Engineer: A tryptophan sits among tyrosines and acidic side chains at this site on the target, the divalent-cation tolerance protein CutA from Campylobacterales.

The target sequence is: MKTIIIQTTCSSEEEAENIAKILIEEKFAACIQLSQMKSFYNWDNQFCSDKETLLNIKTRKKHFKKIKSKIKELHSYDVPEIIQLDISKSSKKYLKFIKDNTI

The starting binder, a nanobody, is: EVQLVESGGGLVQPGRSLTLSCAASGFLAPDHSVGWYRQAPGKQRELVAAIRLTVTYYADSVKGRFTISRDNAKNSIYLQMNSLRPEDTALYYCARIRRFRPSWTVLVWGQGTQVTVSS

Structure prediction before any mutation:
């Protein structure tokens, strides 16, 4: 079983919590951790600085496309950040936790 | 290119309700963000509400009082304004918008419709 972290960012904690609850409830993800962050980027020829909420989504690799589609549906951004980080190693008990809490 | 025409503005007493409508002509997909901005006298335009698919956004000053909705079959966007206050007095604009991260960008403006709330 291959496991991954999917990262996306939201404009608010409320938006992030809503996405997290749906993904956990539907068992596409085993655990989702939220953290506050500051994002710096260029957009429309302007330097931008914003506060965002990061979601770290712990799941099976096979769920990437389904989670991506769900995030696109639920996200207020037109182009949300959706990236995959491969988990090269995890403790055996944590792998079992992911397996037991995802479909 | 989409064009946007607002209607439904007027003079109303405090505590009353008003529904603004925005008719879009041209292509507007359900996942295209659209919204309502307002400009009070002497102030800058501010985003009041936005909708993309079923996802909505409201400014704190209007949460619980205003509801944005969308009828894709009629290519129309609505703003239901309840419990109106004098500070809601503004020129209201329908807009085709884009949200890249927290920032909102307006791609197309409507002409605006005046809402005046006074006794």
């Amino acid at each position: 079983m291959k496991t991954i972290i999917i990262q996306t960012t939201c404009s608010s904690e409320e938006e992030a919590e809503n996405i997290a609850k749906i993904l956990i409830e539907e068992k596409f993800a085993a655990c989702i951790q939220l953290s506050q962050m500051k994002s710096f980027y260029n957009w429309d020829n302007q330097f931008c600085s914003d506060k965002e909420t990061l979601l770290n989504i712990k799941t099976r690799k096979k769920h990437f496309k389904k989670i991506k589609s769900k995030i696109k549906e639920l996200h207020s951004y037109d182009v949300p950040e959706i990236i995959q980080l491969d988990i090269s190693k995890s403790s055996k008990k944590y792998l079992k936790f992911i397996k037991d809490n995802t479909i | 290119e989409v064009q946007l025409v607002e209607s439904g503005g007027g003079l109303v007493q405090p505590g009353r309700s008003l529904t603004l409508s925005c008719a879009a002509s041209g292509f507007l997909a359900p996942d295209h963000s659209v919204g309502w901005y307002r400009q009070a006298p002497g102030k800058q335009r501010e985003l009041v509400a936005a909708i993309r698919l079923t996802v909505t956004y409201y400014a704190d000053s209007v949460k619980g009082r205003f509801t944005i909705s969308r009828d894709n079959a009629k290519n129309s966007i609505y703003l239901q304004m309840n419990s109106l206050r004098p500070e809601d007095t503004a020129l209201y604009y329908c807009a085709r918008i884009r949200r890249f991260r927290p920032s909102w960008t307006v791609l197309v403006w409507g002409q605006g419709t005046q809402v005046t709330v006074s006794s």

How are its variants compared?

Analyst: Structures and outcomes alike come from computer prediction, with nothing measured at the bench. Each round makes replacements in the template, the best binder so far, and is judged against it. Numbering runs sequentially along each chain, without an antibody scheme.

Engineer: What do R101W and P102Y do in CDR3? Binder Arg101 forms salt bridges with target Glu52 and Glu81, hydrogen-bonds to Thr9 and lies against Tyr41 and Tyr77. Binder Pro102 meets target Ser11, Asp50, Glu52 and Tyr77.

Analyst: The variant ranks far lower. It has no reliable placement on the target, so contacts cannot explain the drop, though lost charge and added bulk are plausible causes.

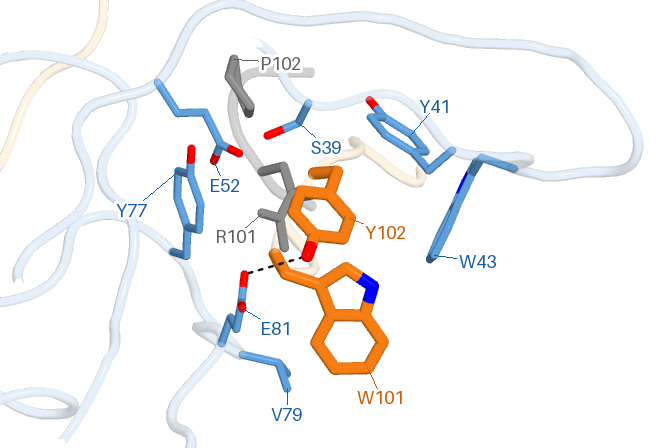
R101W and P102Y near target Tyr41, Glu52 and Glu81, with old side chains gray, new ones orange and target residues blue. The close-ups each come from a single predicted structure, whose polar contacts are dashed; the discussion ignores those that don't recur across predictions.

Engineer: And R99K? Binder Arg99 hydrogen-bonds to target Ser11 and Ser76, rests on Ser76 and Tyr77, and holds Asp78 through its backbone.

Analyst: Predicted binding is weaker. Lysine keeps the packing and the backbone pairing, but loses both serine bonds and another to Asp78. Arginine's branched head probably offers bonding geometry that charge alone cannot supply.

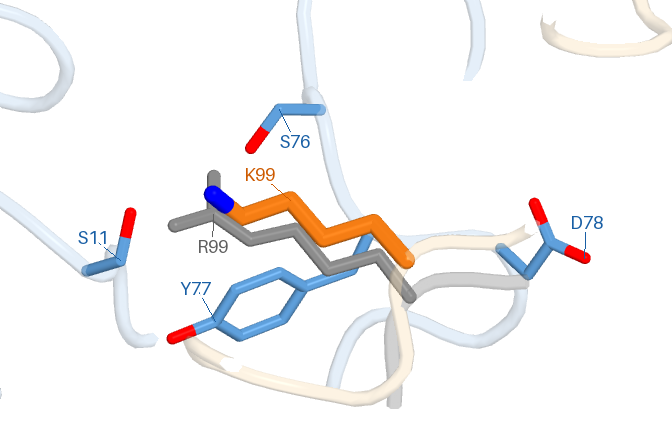
R99K beside target Ser11, Ser76, Tyr77 and Asp78.

Engineer: Binder Ser103 only grazes target Tyr41 and Asp50. What happens with S103R?

Analyst: It ranks higher and becomes the template. Arginine reaches target Trp43 and Cys48, bonds to the Ser49 backbone and forms a salt bridge with Asp50. The longer side chain appears to use surface that serine leaves vacant.

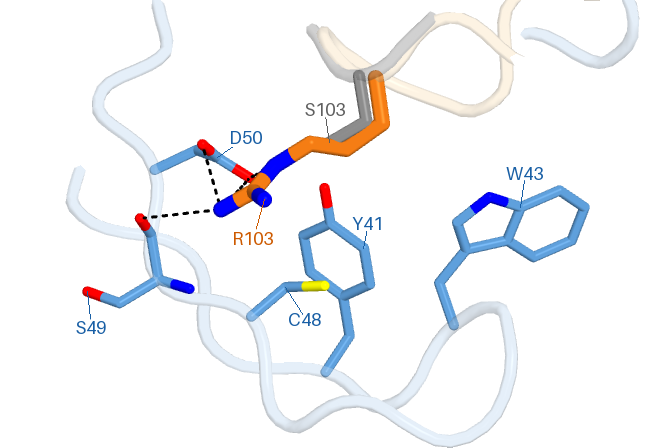
S103R with target Trp43, Cys48, Ser49 and Asp50.

Engineer: What about R98W with R99F? Binder Arg98 now leans on target Trp43, while Arg99 bonds to the target's serines.

Analyst: Together they are predicted to be very harmful. The tryptophan contacts target Asp78, and the phenylalanine preserves the packing and backbone bonds but cannot bond to the serines. Binder Thr105 also loses its bond to target Trp43. These lost polar contacts may contribute, but neither replacement is isolated.

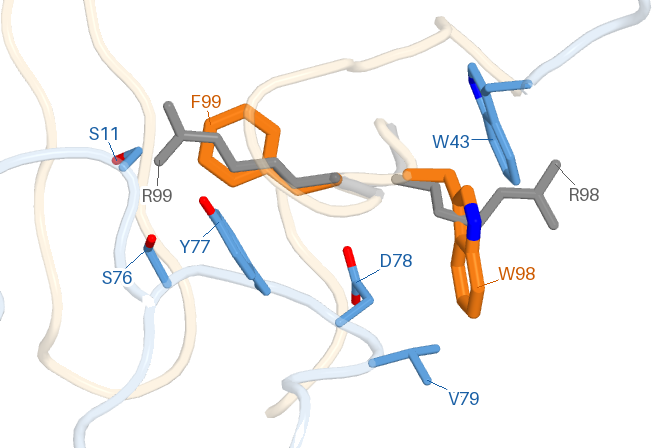
R98W and R99F among target Ser11, Trp43, Ser76 and Asp78.

Engineer: Take S33D, L53V and F100R. Binder Ser33 in CDR1 bonds to target Asp78, Leu53 in CDR2 touches target Glu73, and Phe100 sits on target Tyr41 and Trp43.

Analyst: This is far inferior by the score, and no trustworthy binding arrangement emerges. Placing an acid beside Asp78 or removing the aromatic ring could be responsible, but there are no contacts to check.

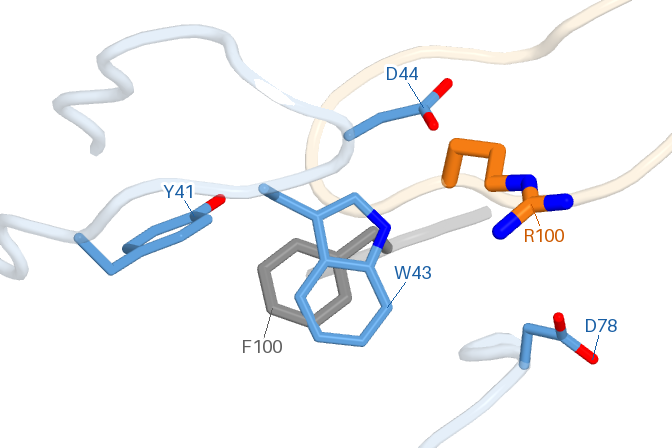
F100R near target Tyr41, Trp43, Asp44 and Asp78.

Engineer: How do F100Y and R103P fare? Binder Phe100 covers target Tyr41 and Trp43, and Arg103 engages target Trp43 and Cys48 through Asp50.

Analyst: They rank lower. Tyrosine keeps both aromatic partners, whereas proline hardly reaches the target, and binder Arg99 loses a backbone bond to target Asp78. That points toward the proline without clearing the tyrosine.

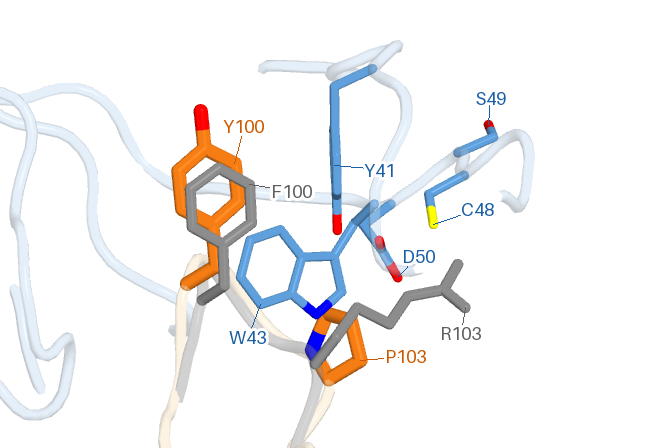
F100Y and R103P with target Tyr41, Trp43, Cys48 and Asp50.

Engineer: And L53N with Y57N, both in CDR2? Binder Leu53 rests against target Glu73, while Tyr57 has no consistent partner.

Analyst: Predicted binding is stronger, and both join the template. Binder Asn53 hydrogen-bonds to the target Glu73 backbone and Asn57 skims target Ser76, although Thr105 loses its bond to target Trp43. The new backbone bond is a likely benefit, but removing the tyrosine may matter too.

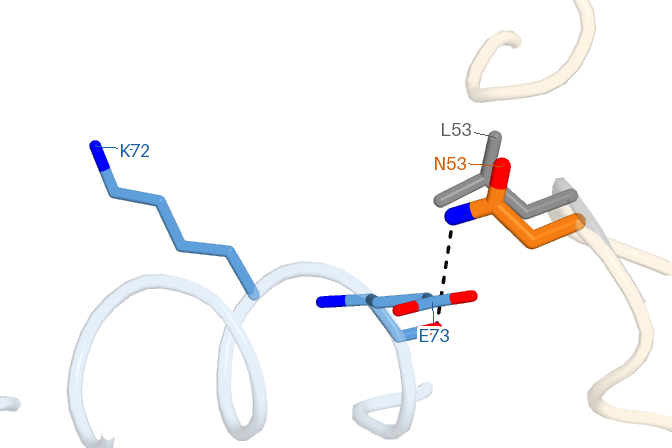
L53N beside target Lys72 and Glu73.

Engineer: What follows from R98K and R103Y? Binder Arg98 now just brushes target Trp43 and Asp78, while Arg103 holds target Cys48, Ser49 and Asp50.

Analyst: The pair is predicted to be harmful. Lysine scarcely meets Asp78, and tyrosine lies across target Tyr41, Trp43 and Cys48 without arginine's polar bonds. Binder Ser33 and Arg101 lose their links to target Asp78 and Glu81, respectively, suggesting a wider disturbance.

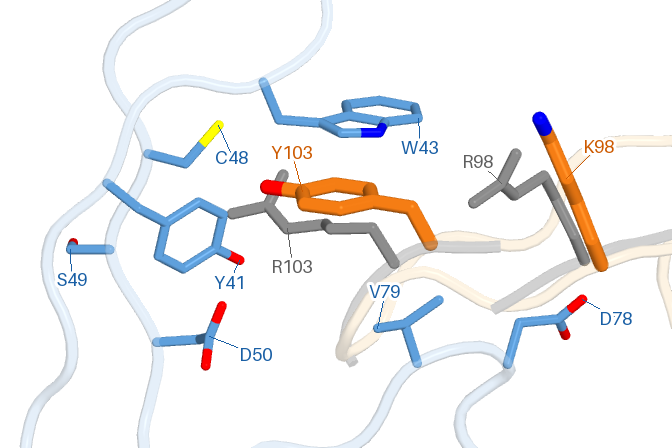
R98K and R103Y among target Tyr41, Trp43, Asp50 and Asp78.

Engineer: Consider R98F with P102F. Binder Arg98 makes little contact, and Pro102 nestles among target Ser11, Asp50, Glu52 and Tyr77.

Analyst: The rank is about the same, so the template stays. Binder Phe98 fits against target Trp43, Asp78 and Val79, while Phe102 trades target Glu52 and Tyr77 for Lys51. Gains and losses may cancel, or both replacements may matter little.

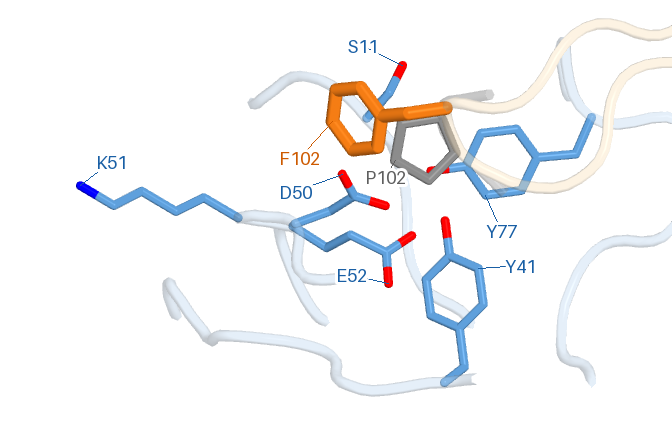
P102F near target Ser11, Asp50, Lys51 and Glu52.

Engineer: What of S33K with R103Y? Binder Ser33 bonds to target Asp78, and Arg103 to target Ser49 and Asp50.

Analyst: Predicted binding is much weaker. Lysine gains a salt bridge to Asp78 and a bond to the target Ser76 backbone, and tyrosine packs as before. However, binder Asn53 loses target Glu73, and Arg101 again loses target Glu81. The larger side chains may shift the binder off established contacts.

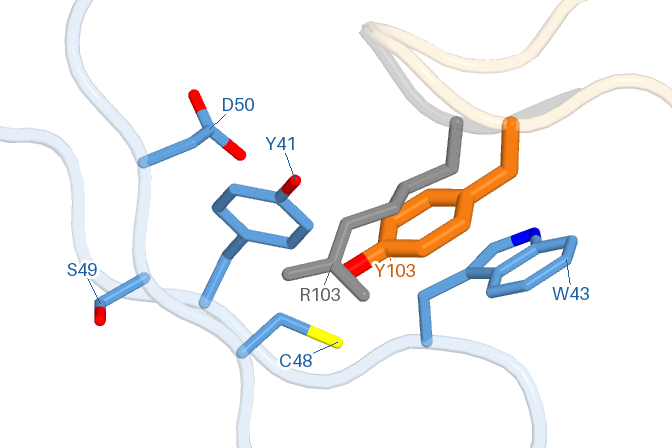
R103Y with target Tyr41, Trp43, Cys48 and Asp50.

Engineer: How about R52K, N53F and R103K? Binder Arg52 bonds to the target backbone at Lys72 and His75, Asn53 does so at Glu73, and Arg103 at Ser49, beside its Asp50 salt bridge.

Analyst: The combination is inferior by the score. Binder Lys52 keeps its backbone partners and adds target Tyr77, and Lys103 keeps the salt bridge. The Ser49 bond disappears, and binder Phe53 merely presses on Glu73. Those missing backbone bonds could account for the decline.

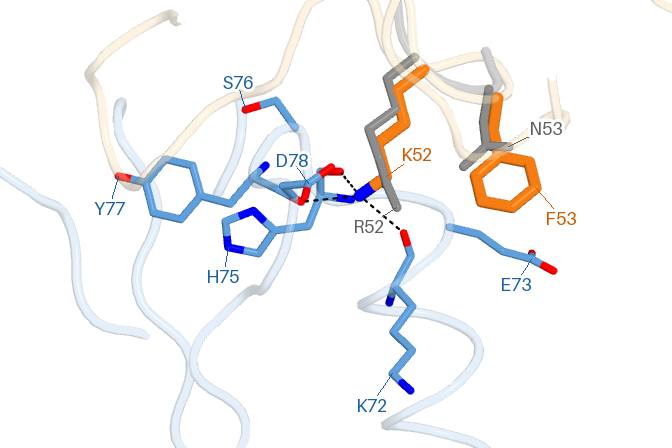
R52K and N53F beside target Lys72, Glu73, His75 and Tyr77.

Engineer: What does R101G do alone? Binder Arg101 reaches past target Tyr41 and Tyr77 to Thr9, Glu52 and Glu81.

Analyst: It ranks lower. Glycine retains only a faint contact with Tyr77, so the cost presumably reflects the missing salt bridges, hydrogen bond and packing.

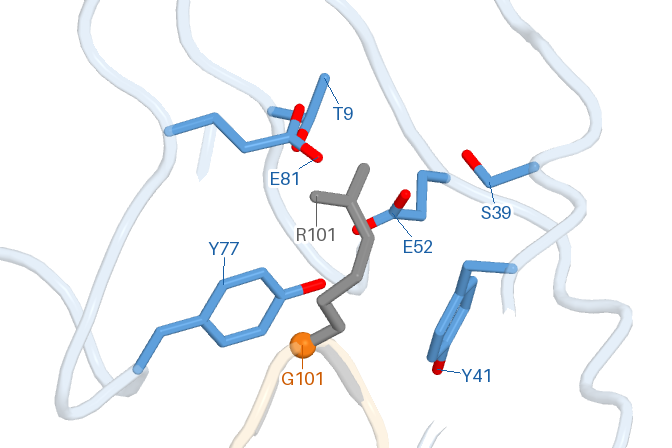
R101G among target Thr9, Tyr41, Glu52, Tyr77 and Glu81.

Engineer: And R52L, F100A and T105V? Binder Arg52 grips the target backbone, Phe100 spans target Tyr41 and Trp43, and Thr105 grazes that tryptophan.

Analyst: They are predicted to be very harmful. Leucine lies along target Ser76 to Asp78 without hydrogen bonds, alanine keeps only Trp43, and valine meets Trp43 and Asp44. Binder Ser33 and Asn53 lose their bonds too. The added nonpolar contact apparently cannot compensate, though the blame cannot be divided.

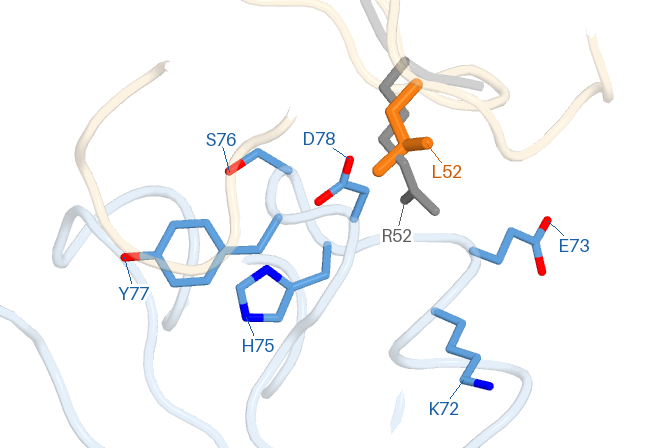
R52L near target Lys72, His75, Ser76 and Asp78.

Engineer: What about R52H with R101K? Binder Arg52 bonds to target Lys72 and His75, and Arg101 to target Thr9 and the glutamates.

Analyst: Predicted binding weakens. Lysine preserves the salt bridges and tyrosine packing but misses Thr9, while histidine gives up the backbone bonds and touches target Asp78. Shorter reach at either position could explain it.

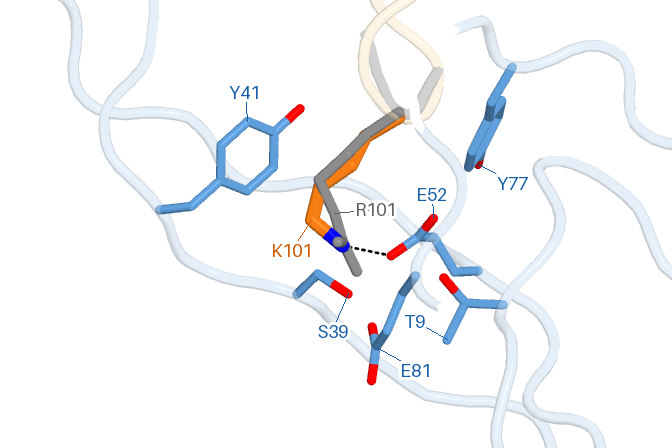
R101K with target Thr9, Glu52, Tyr77 and Glu81.

Engineer: Binder Pro102 contacts target Ser11, Asp50, Glu52 and Tyr77. How does P102L compare?

Analyst: It is predicted to be harmless, with no clear gain, so proline stays. Leucine keeps those partners except Tyr77, which suggests that the proline ring is dispensable.

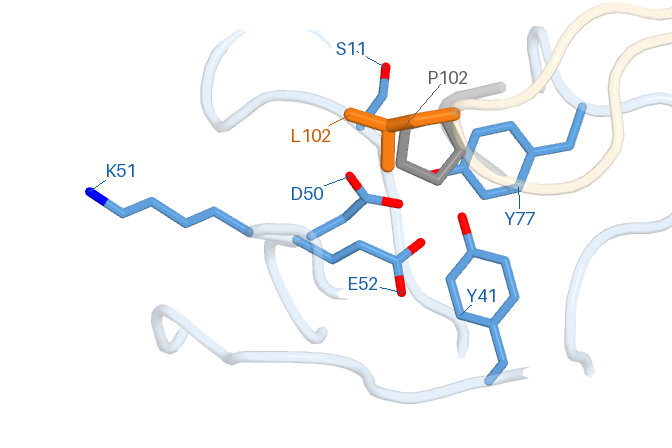
P102L beside target Ser11, Asp50, Glu52 and Tyr77.

Engineer: Take V55L and F100L. Binder Val55 lies along target Leu74, His75 and Ser76, and Phe100 against target Tyr41 and Trp43.

Analyst: This variant ranks far lower. Binder Leu55 retains only Ser76, and Leu100 only Trp43. Both positions remain hydrophobic, so shape probably matters at one or both.

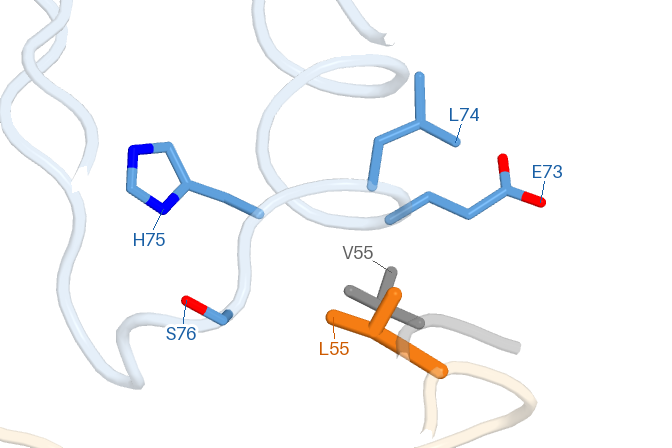
V55L near target Leu74, His75 and Ser76.

Engineer: And R101I, where the binder's arginine contacts the target's tyrosines, glutamates and Thr9?

Analyst: It is far inferior by the score. Isoleucine settles on target Tyr41 and Trp43 with no polar bonds, and binder Phe100 loses Tyr41. Since glycine costs less, the branched side chain may disrupt its neighbours as well as removing the charge.

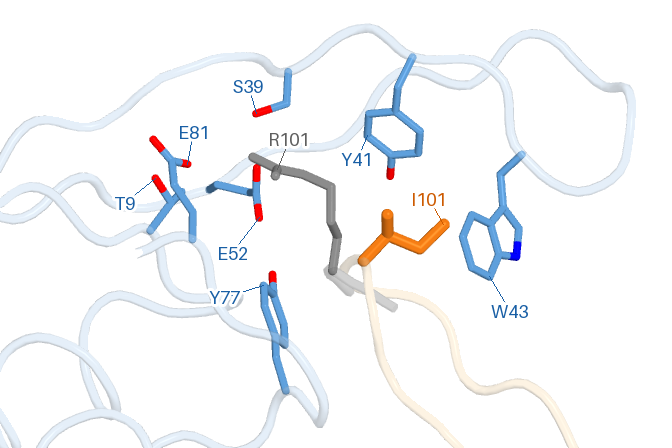
R101I among target Tyr41, Trp43, Glu52 and Glu81.

Engineer: What happens with P102L and R103Q together? Binder Pro102 sits by target Ser11, Asp50, Glu52 and Tyr77, and Arg103 holds target Cys48 through Asp50.

Analyst: Predicted binding is essentially unchanged, and the template stays. Leucine sits as before, while glutamine bonds to target Tyr41 and lies against it, Trp43 and Cys48. As P102L alone is neutral, these contacts seem to substitute for the salt bridge.

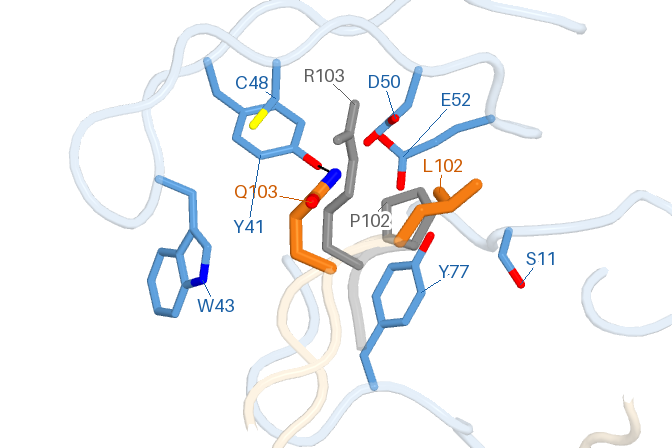
P102L and R103Q with target Ser11, Tyr41, Trp43 and Asp50.

Engineer: How do N57T, R98F and R103Q fare? Binder Asn57 skims target Ser76, Arg98 brushes target Trp43 and Asp78, and Arg103 engages target Cys48 through Asp50.

Analyst: They rank higher and are all carried forward. Threonine remains marginal, phenylalanine covers target Trp43, Asp78 and Val79, and glutamine bonds to Asp50 while contacting Tyr41, Trp43 and Cys48. Binder Arg52 gains a salt bridge to target Asp78. Fuller packing is a plausible reason, but R98F and R103Q each also appear in neutral variants, so no single replacement earns the credit.

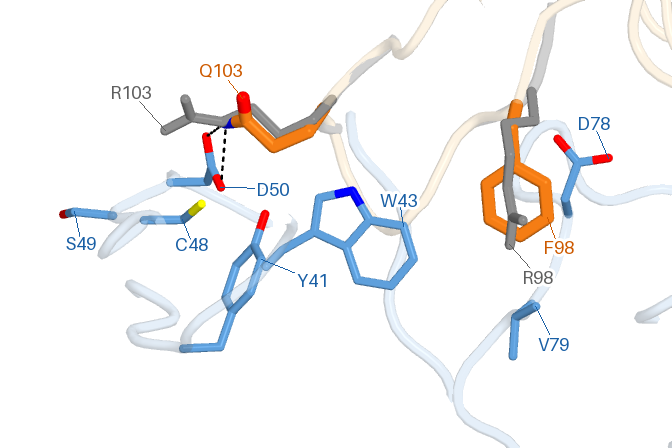
R98F and R103Q among target Tyr41, Trp43, Asp50, Asp78 and Val79.

Engineer: Which design is best overall?

Analyst: That one, which ranks far higher than the start and carries L53N, Y57T, R98F and S103Q: EVQLVESGGGLVQPGRSLTLSCAASGFLAPDHSVGWYRQAPGKQRELVAAIRNTVTTYADSVKGRFTISRDNAKNSIYLQMNSLRPEDTALYYCARIFRFRPQWTVLVWGQGTQVTVSS

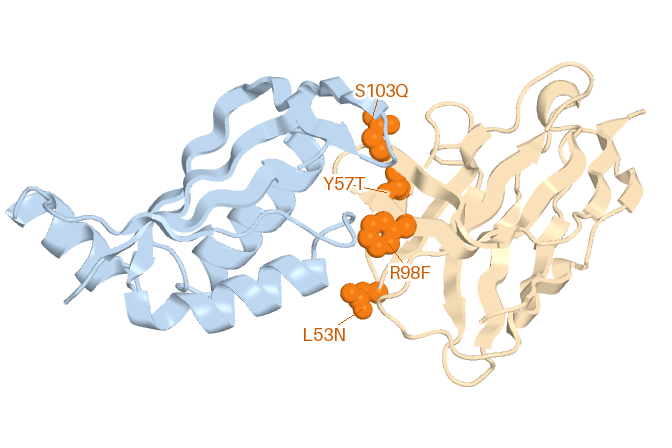
The final complex, with the target pale blue, the binder pale orange and side chains that differ from the start as orange spheres.

Engineer: So what does this target want from a binder?

Analyst: The predictions favor a CDR3 built around Arg99, bonding to target Ser11 and Ser76, and Arg101, pairing with target Glu52 and Glu81. Single replacements support both. Around target Trp43, they favor binder Phe100 and a long polar side chain at 103, arginine or glutamine, with Phe98 in the best combination. Position 102 accepts proline or leucine.

Outside CDR3, where the evidence comes from combined replacements, they favor a small Ser33, a compact Val55, and Arg52 and Asn53 as hydrogen-bond donors to the target backbone. They disfavor hydrophobic residues at 101 and lysine at 99, as well as combinations that remove the ring at 100 or put proline or tyrosine at 103. Keeping a charge or adding a salt bridge is not enough to protect predicted binding when established contacts are lost.